Q: What is the target, and where does the binder sit?

A: It is a Bet v I/major latex protein domain-containing protein from the legume family, Fabaceae. The site spans a strand near its N-terminus and a neighbouring helix. All structures and effects on binding here are computed predictions, not measurements.

Q: The target sequence is: MSLTGKITTEFGILSPATKFFHIIAKQIHHVQNITDHVHHGKVHEGDWHTVGSVRDWTYLVDGKVTRAKEKFEVIDEEKKTLVMKIFDGDVSNQYKLFKVTLQLNDTKDNDGAIIKWTIDYEKLNREIAPPYGHLRYLYKITEDIDAHLLKA

The starting minibinder, 68 residues long, is: MSKEFWITQKLRVRRDDPLKEAKEYYDEMVKKVREIGFEVLEGKIIIDEDDDDDDDDYVPVTIKILVR

The two are predicted to dock like this:
């Protein structure tokens, strides 16, 4: 019975990959104004958008208010890849490791994009479920950001 | 956005009865994914017994669930 795992979801969005990536990598402070599943965010260490910077988040997972810190570990604009370490708060009560990777790729026809979210995790014990709730949360905020970008 | 898509879970199961443990994880995943609001359309279990030998007691497993 393994404590470590990786869950991945990959799906199409209507917005261009560059625009969606820009929201997360360069304008993450606006996400709380785009989706009602992000209640509040503030800078804990550094600034909003640099490698090594840390944010404090309050957000909704499975109908429950959840708090955690989030650190940008990798920002690769060329590959449209972002790696975020999630720690402290409610997440640390269940997981020793919680890392979220965002990857965006253009479609063949440059009509929208393919987004891939990956959570790498290590549970504190066998009774803890994989973070399916966080995966649903990521899908929901993706939906709201995509809709926001299409209105512009 | 896509109406249907795969959620993929990669984890490791004990080598002595990998299909049994993988089935237990599969059933749990389907249950939990439904509880968080997805409709489960299809699922599959992939056991990679001929993968590398970086872990002697465990076998890599991929569980894929098609959701809407």
């Amino acid at each position: 019975m393994s404590l470590t795992g990786k869950i991945t979801t990959e799906f199409g969005i209507l917005s261009p990959a560059t625009k969606f990536f820009h929201i997360i990598a360069k304008q993450i402070h606006h996400v709380q104004n785009i989706t009602d599943h992000v209640h509040h965010g503030k800078v804990h260490e550094g600034d909003w958008h640099t490698v090594g910077s840390v944010r404090d988040w309050t957000y909704l997972v499975d109908g429950k208010v959840t708090r955690a810190k989030e650190k940008f570990e990798v920002i690769d604009e060329e590959k449209k890849t972002l790696v975020m370490k999630i720690f402290d708060g409610d997440v640390s009560n269940q997981y020793k490791l919680f890392k979220v990777t965002l990857q965006l790729n253009d479609t063949k026809d440059n009509d929208g994009a393919i987004i891939k979210w990956t959570i790498d995790y290590e549970k504190l014990n066998r009774e803890i479920a994989p973070p399916y709730g966080h995966l649903r949360y990521l899908y929901k905020i993706t939906e709201d950001i995509d809709a926001h970008l299409l209105k512009a | 956005m896509s109406k249907e898509f795969w959620i993929t879970q990669k984890l490791r199961v004990r080598r002595d009865d990998p299909l049994k443990e993988a089935k237990e994880y599969y059933d749990e995943m389907v249950k939990k994914v439904r509880e968080i609001g997805f409709e489960v359309l299809e699922g599959k279990i992939i056991i990679d017994e001929d993968d590398d030998d970086d872990d002697d007691d465990y076998v890599p497993v991929t569980i894929k669930i098609l959701v809407r």

How do they meet?

A: The binder's first strand and the loop before it form backbone hydrogen bonds with target Lys6, Thr8 and Gly12. Binder Met1 and Phe5 lie between the target's strand and helix, while the binder's helix covers target Tyr132. Each round mutates the binder and is compared with the parent sequence, the best design so far.

Q: What does Phe5 to Leu do?

A: It is predicted to bind worse. Leucine still touches target Thr9, Phe11 and Tyr139, but binder Met1 loses target Phe11, Ile13 and Thr142. The aromatic ring may help seat the binder's N-terminus.

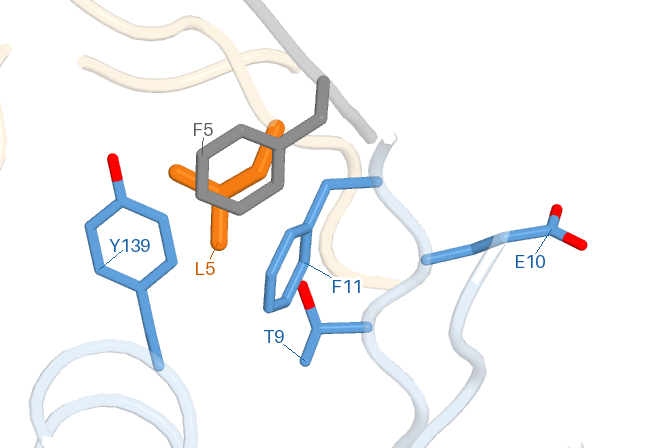
Phe5 to Leu, with the old side chain gray, the new one orange, and target Thr9, Phe11 and Tyr139 blue. Here and below, any dashes link polar atoms that lie close in one sampled model; the text goes by what most predictions agree on, which may be fewer bonds.

Q: And Ile36 to Ala, in the binder's helix?

A: Predicted binding is reduced. Isoleucine reaches target Tyr132, Gly133 and Arg136, whereas alanine keeps only Tyr132, and binder Met1 also loses contacts. A methyl group is probably too small to cover this patch.

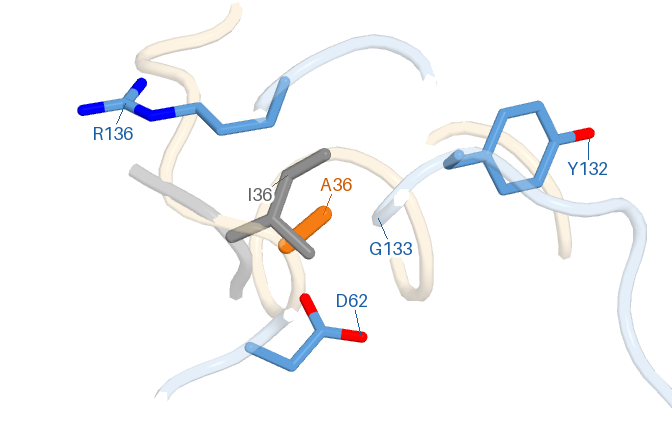
Ile36 to Ala, beside target Tyr132, Gly133 and Arg136.

Q: What about Thr8 to Ile, Gln9 to Glu and Lys10 to Glu, along the first strand?

A: They score about level with the parent sequence. Positions 8 and 10 keep their backbone bonds to target Thr8 and Lys6, which need no particular side chain. Glu9 retains glutamine's contacts and adds a hydrogen bond to target Tyr121, with no net gain for the set.

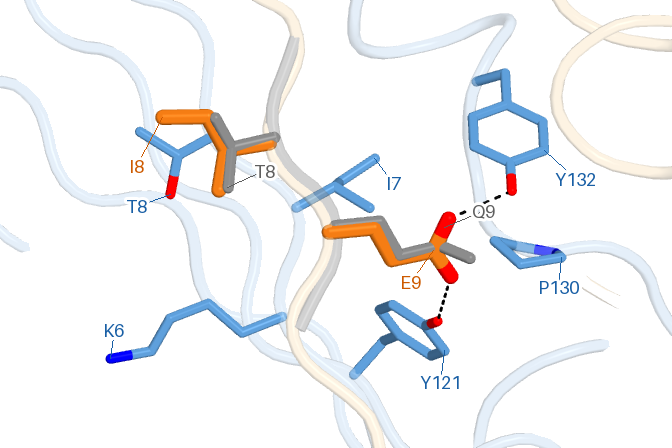
Gln9 to Glu and Thr8 to Ile, near target Thr8, Tyr121 and Tyr132.

Q: How do Arg14 to Leu, Tyr25 to Val and Met29 to Arg fare?

A: This design scores below the parent sequence. Val25 still meets target Met1, which Leu14 only grazes. In the helix, Arg29 keeps target Tyr132 and adds Pro130, but brings a positive charge near target Lys123. Repulsion is plausible, though no mutation is isolated.

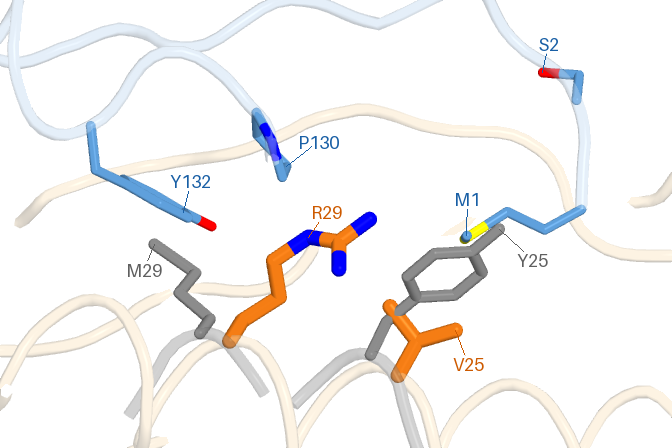
Met29 to Arg and Tyr25 to Val, with target Met1, Pro130 and Tyr132.

Q: And Ser2 to Arg, in the opening loop?

A: Predicted binding is essentially unchanged. Serine's side-chain hydrogen bond to target Gly12 gives way to packing, while the bond between the backbones survives. The hydroxyl seems dispensable.

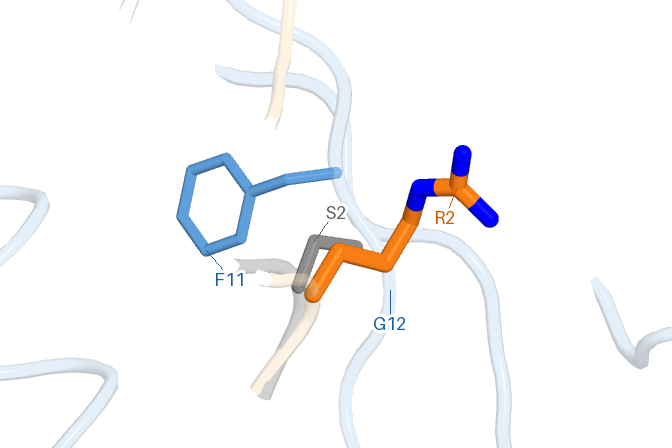
Ser2 to Arg, beside target Phe11 and Gly12.

Q: What happens with Met1 to Leu, Ile7 to Val and Arg14 to Lys?

A: The trio is predicted to bind worse. Leu1 keeps most of methionine's partners but misses target Asp146. Val7 still touches target Leu135, and position 14 stays off the interface. Methionine's longer reach may matter, but the cause is uncertain.

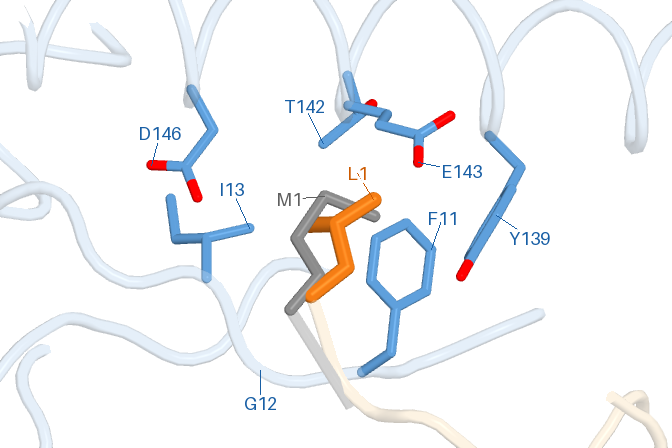
Met1 to Leu, among target Phe11, Ile13, Tyr139 and Asp146.

Q: What of Ser2 to Met, Gln9 to Tyr and Arg14 to Lys?

A: They score far below the parent sequence. Tyr9 gives up glutamine's packing and hydrogen bond with target Tyr132 and engages Tyr121 instead. Met2 loses serine's side-chain bond, Lys14 hardly reaches the target, and binder Met1 loses target Ile13 and Asp146. A bulky ring may fit poorly at position 9, although the other mutations could contribute.

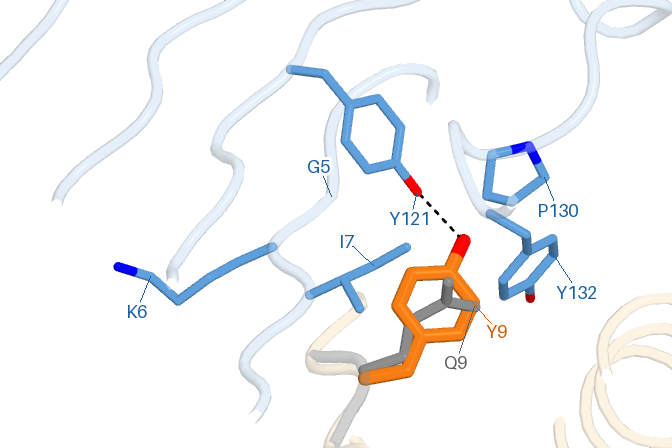
Gln9 to Tyr, near target Ile7, Tyr121, Pro130 and Tyr132.

Q: How does Phe5 to Val compare?

A: It reduces predicted binding. Valine keeps target Phe11 and Tyr139 but loses Thr9, and binder Met1 sheds the same contacts as with Leu5. This again suggests that a smaller aliphatic group cannot replace the ring.

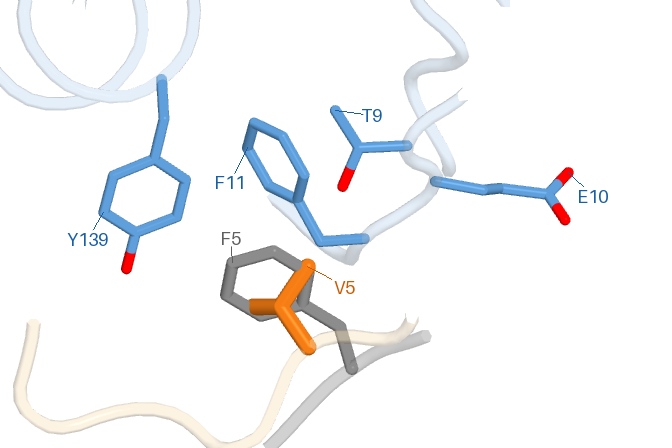
Phe5 to Val, beside target Thr9, Phe11 and Tyr139.

Q: And Ile7 to Leu?

A: That is predicted to bind worse. This strand residue trades Leu135 on the target's helix for Thr9 on its strand. The two side chains are equal in size, so branching probably decides which surface they reach.

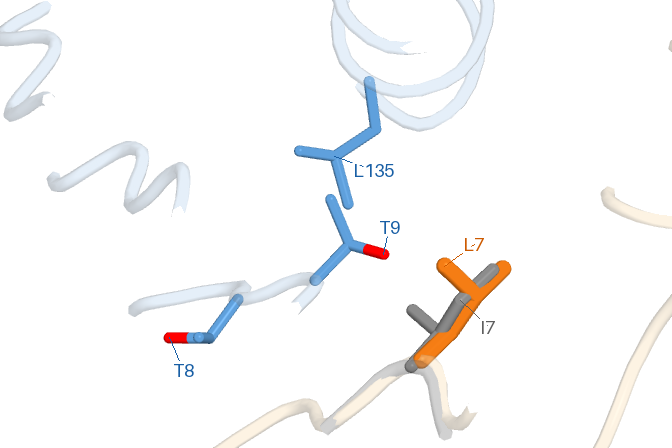
Ile7 to Leu, with target Thr8, Thr9 and Leu135.

Q: What does Trp6 to Tyr do?

A: It scores about the same as the parent sequence. Tryptophan only skims target Thr8, Thr9 and Glu10. Tyr6 bonds to Thr9 through its own backbone, so the choice of ring appears to matter little.

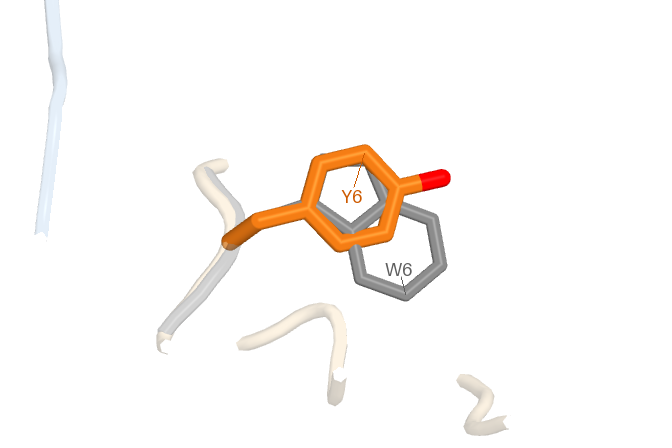
Trp6 to Tyr, with no target residue near enough to draw.

Q: What about Ile7 to Met, Leu11 to Tyr and Tyr58 to Phe?

A: Predicted binding drops. Met7 keeps target Leu135, but strand positions 11 and 58 lose their faint contacts. Binder Ser2 also loses its hydrogen bonds to target Gly12, suggesting a loosened N-terminus that cannot be traced to one mutation.

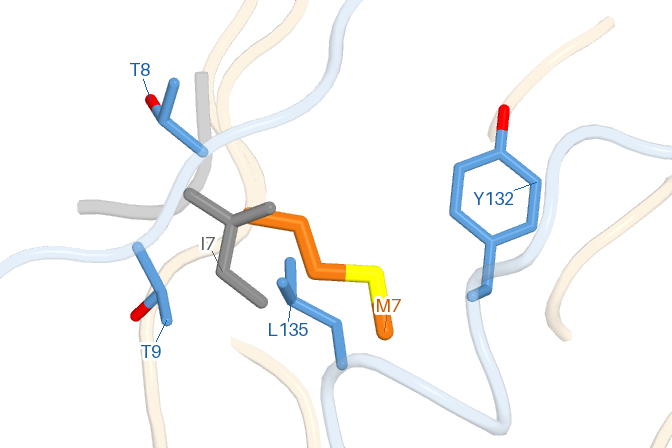
Ile7 to Met, near target Thr9, Tyr132 and Leu135.

Q: And Ile7 to Val, Gln9 to Met and Arg12 to Ser?

A: Predicted binding holds roughly steady. Val7 retains target Leu135, and position 12 still brushes target Ser2. Met9 loses the hydrogen bond to target Tyr132 yet still rests against Ile7, Pro130 and Tyr132, so filling that space may matter more than the bond.

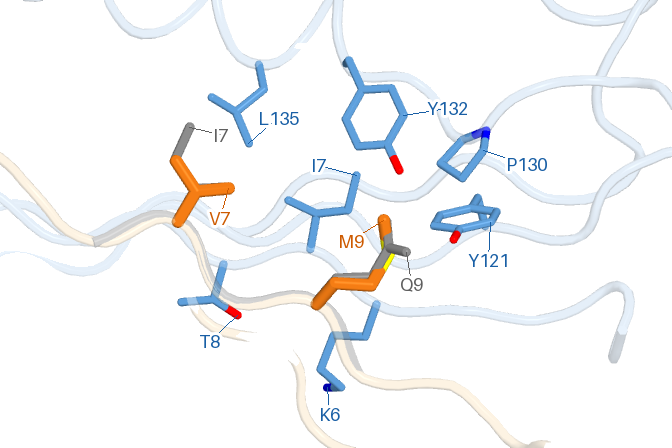
Gln9 to Met and Ile7 to Val, with target Ile7, Pro130, Tyr132 and Leu135.

Q: How does Phe5 to Tyr fare?

A: It is predicted to bind better and becomes the parent sequence. The ring keeps target Tyr139 but leaves Thr9 and Phe11. Binder Lys32 gains target Ala129, and the backbone of binder Gly37 bonds to target Arg136 as Ile36 loses that partner. The result fits an aromatic preference, though the contacts do not reveal what the hydroxyl adds.

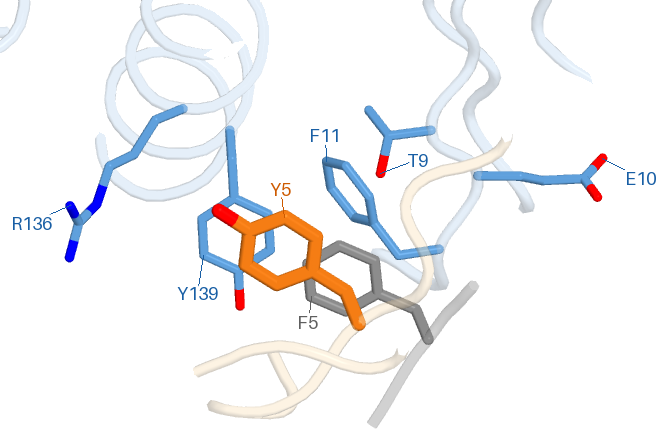
Phe5 to Tyr, near target Phe11, Arg136 and Tyr139.

Q: What happens with Ile7 to Arg, Lys10 to Asp and Phe38 to Glu?

A: Predicted binding is greatly reduced. The binder can no longer be placed reliably, so its new contacts are unknown. Before, Ile7 lies near target Leu135, Lys10 pairs with target Lys6, and Phe38 leans on target Arg136. Charges in place of hydrophobic groups may be costly, and aspartate generally suits strands poorly.

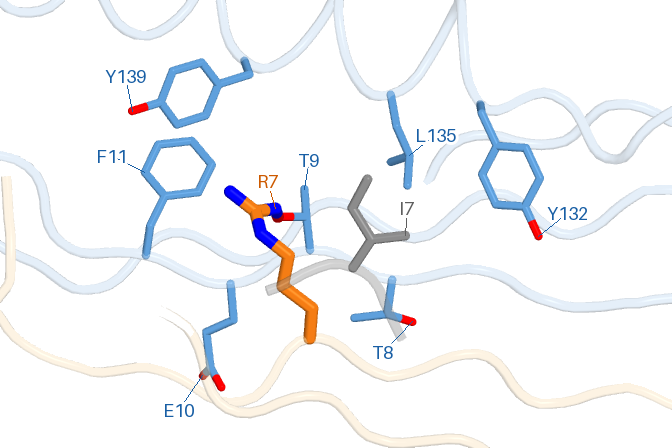
Ile7 to Arg, with target Thr9, Tyr132, Leu135 and Tyr139.

Q: And Lys10 to Glu, Glu28 to Phe and Phe38 to Trp?

A: Together they score above the parent sequence and are carried forward. In the loop, the larger Trp38 covers target Leu135 as well as Arg136. Phe28 brings an unused helix position against target Ala129. Glu10 keeps its backbone bond and lies along the oppositely charged target Lys6. Any of these could help.

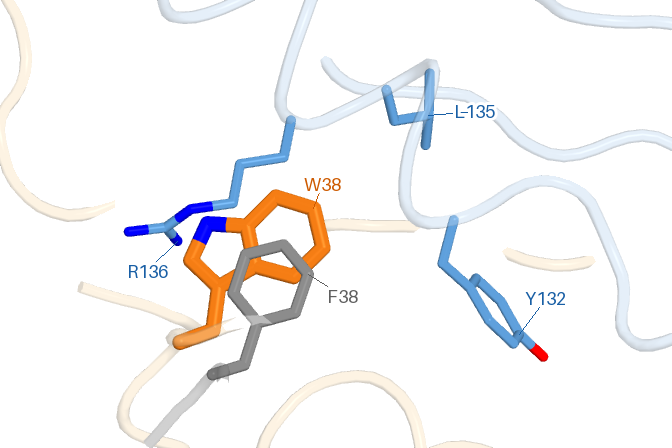
Phe38 to Trp, beside target Tyr132, Leu135 and Arg136.

Q: What about Thr8 to Val, Leu11 to Phe and Ile36 to Leu?

A: Predicted binding is improved, and all three join the parent sequence. Val8, a good strand former, preserves the pairing with target Thr8, while binder Phe11 gains target Met1. Leu36 keeps target Asp62, Tyr132 and Arg136, adds Gly133, and bonds to Arg136 through its backbone. The credit belongs to the set.

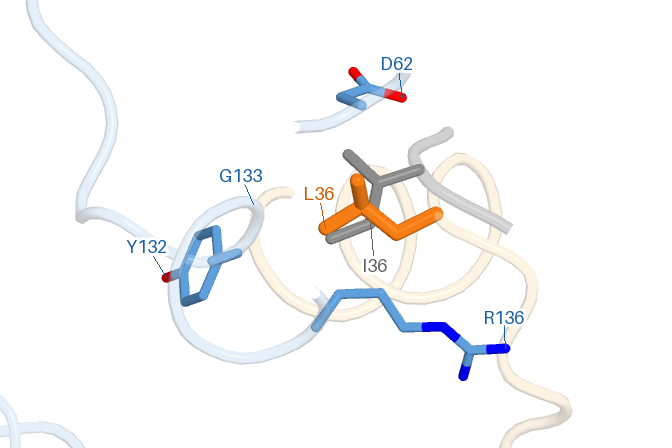
Ile36 to Leu, among target Asp62, Tyr132, Gly133 and Arg136.

Q: How do Phe11 to Asn, Tyr25 to Asp and Val33 to Phe compare?

A: They score about the same, so the parent sequence stays. Asn11 and Asp25 both still touch target Met1. Phe33 meets target Tyr132 more fully than valine, but binder Gln9 and Leu36 lose contacts, perhaps offsetting that gain.

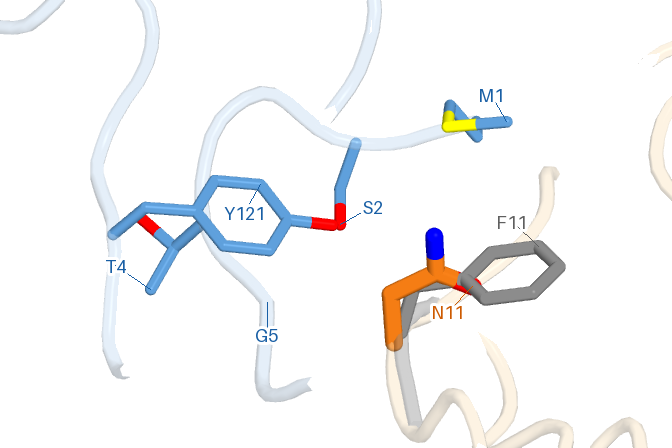
Phe11 to Asn, near target Met1, Ser2 and Thr4.

Q: Which design is best overall?

A: It carries Tyr5, Val8, Glu10, Phe11, Phe28, Leu36 and Trp38. It is predicted to bind far better than the start, with a confidently modelled interface.

Its sequence is: MSKEYWIVQEFRVRRDDPLKEAKEYYDFMVKKVRELGWEVLEGKIIIDEDDDDDDDDYVPVTIKILVR

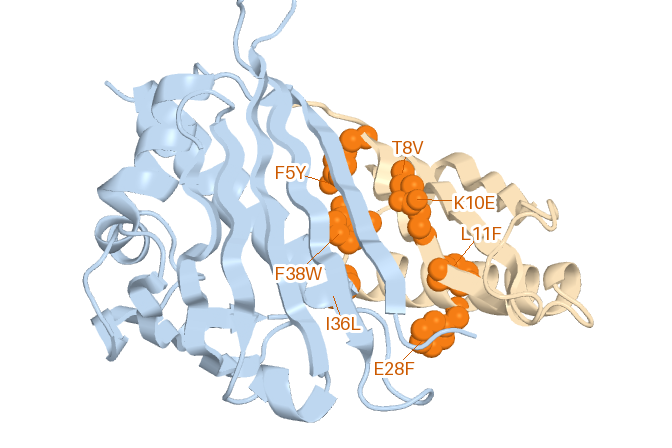
The final complex, with the target pale blue, the binder pale orange and the changed side chains as orange spheres.

Q: What does this target want from a binder?

A: The predictions favor a strand paired with the target's N-terminal stretch through the backbones of binder positions 2, 8, 10 and 12, where side chains can vary. Between the target's strand and helix, they favor binder Met1, an aromatic at 5, preferably tyrosine, and a beta-branched residue at 7 reaching target Leu135. Position 9 suits a slender side chain such as glutamine against target Tyr132.

Large hydrophobic residues at binder 28, 36 and 38 are favored over target Ala129 through Arg136, though those gains come from combined mutations. The predictions argue against leucine or valine at 5, leucine at 7 and alanine at 36. Less certainly, they disfavor tyrosine at 9, arginine at 29 and charges at 7 and 38.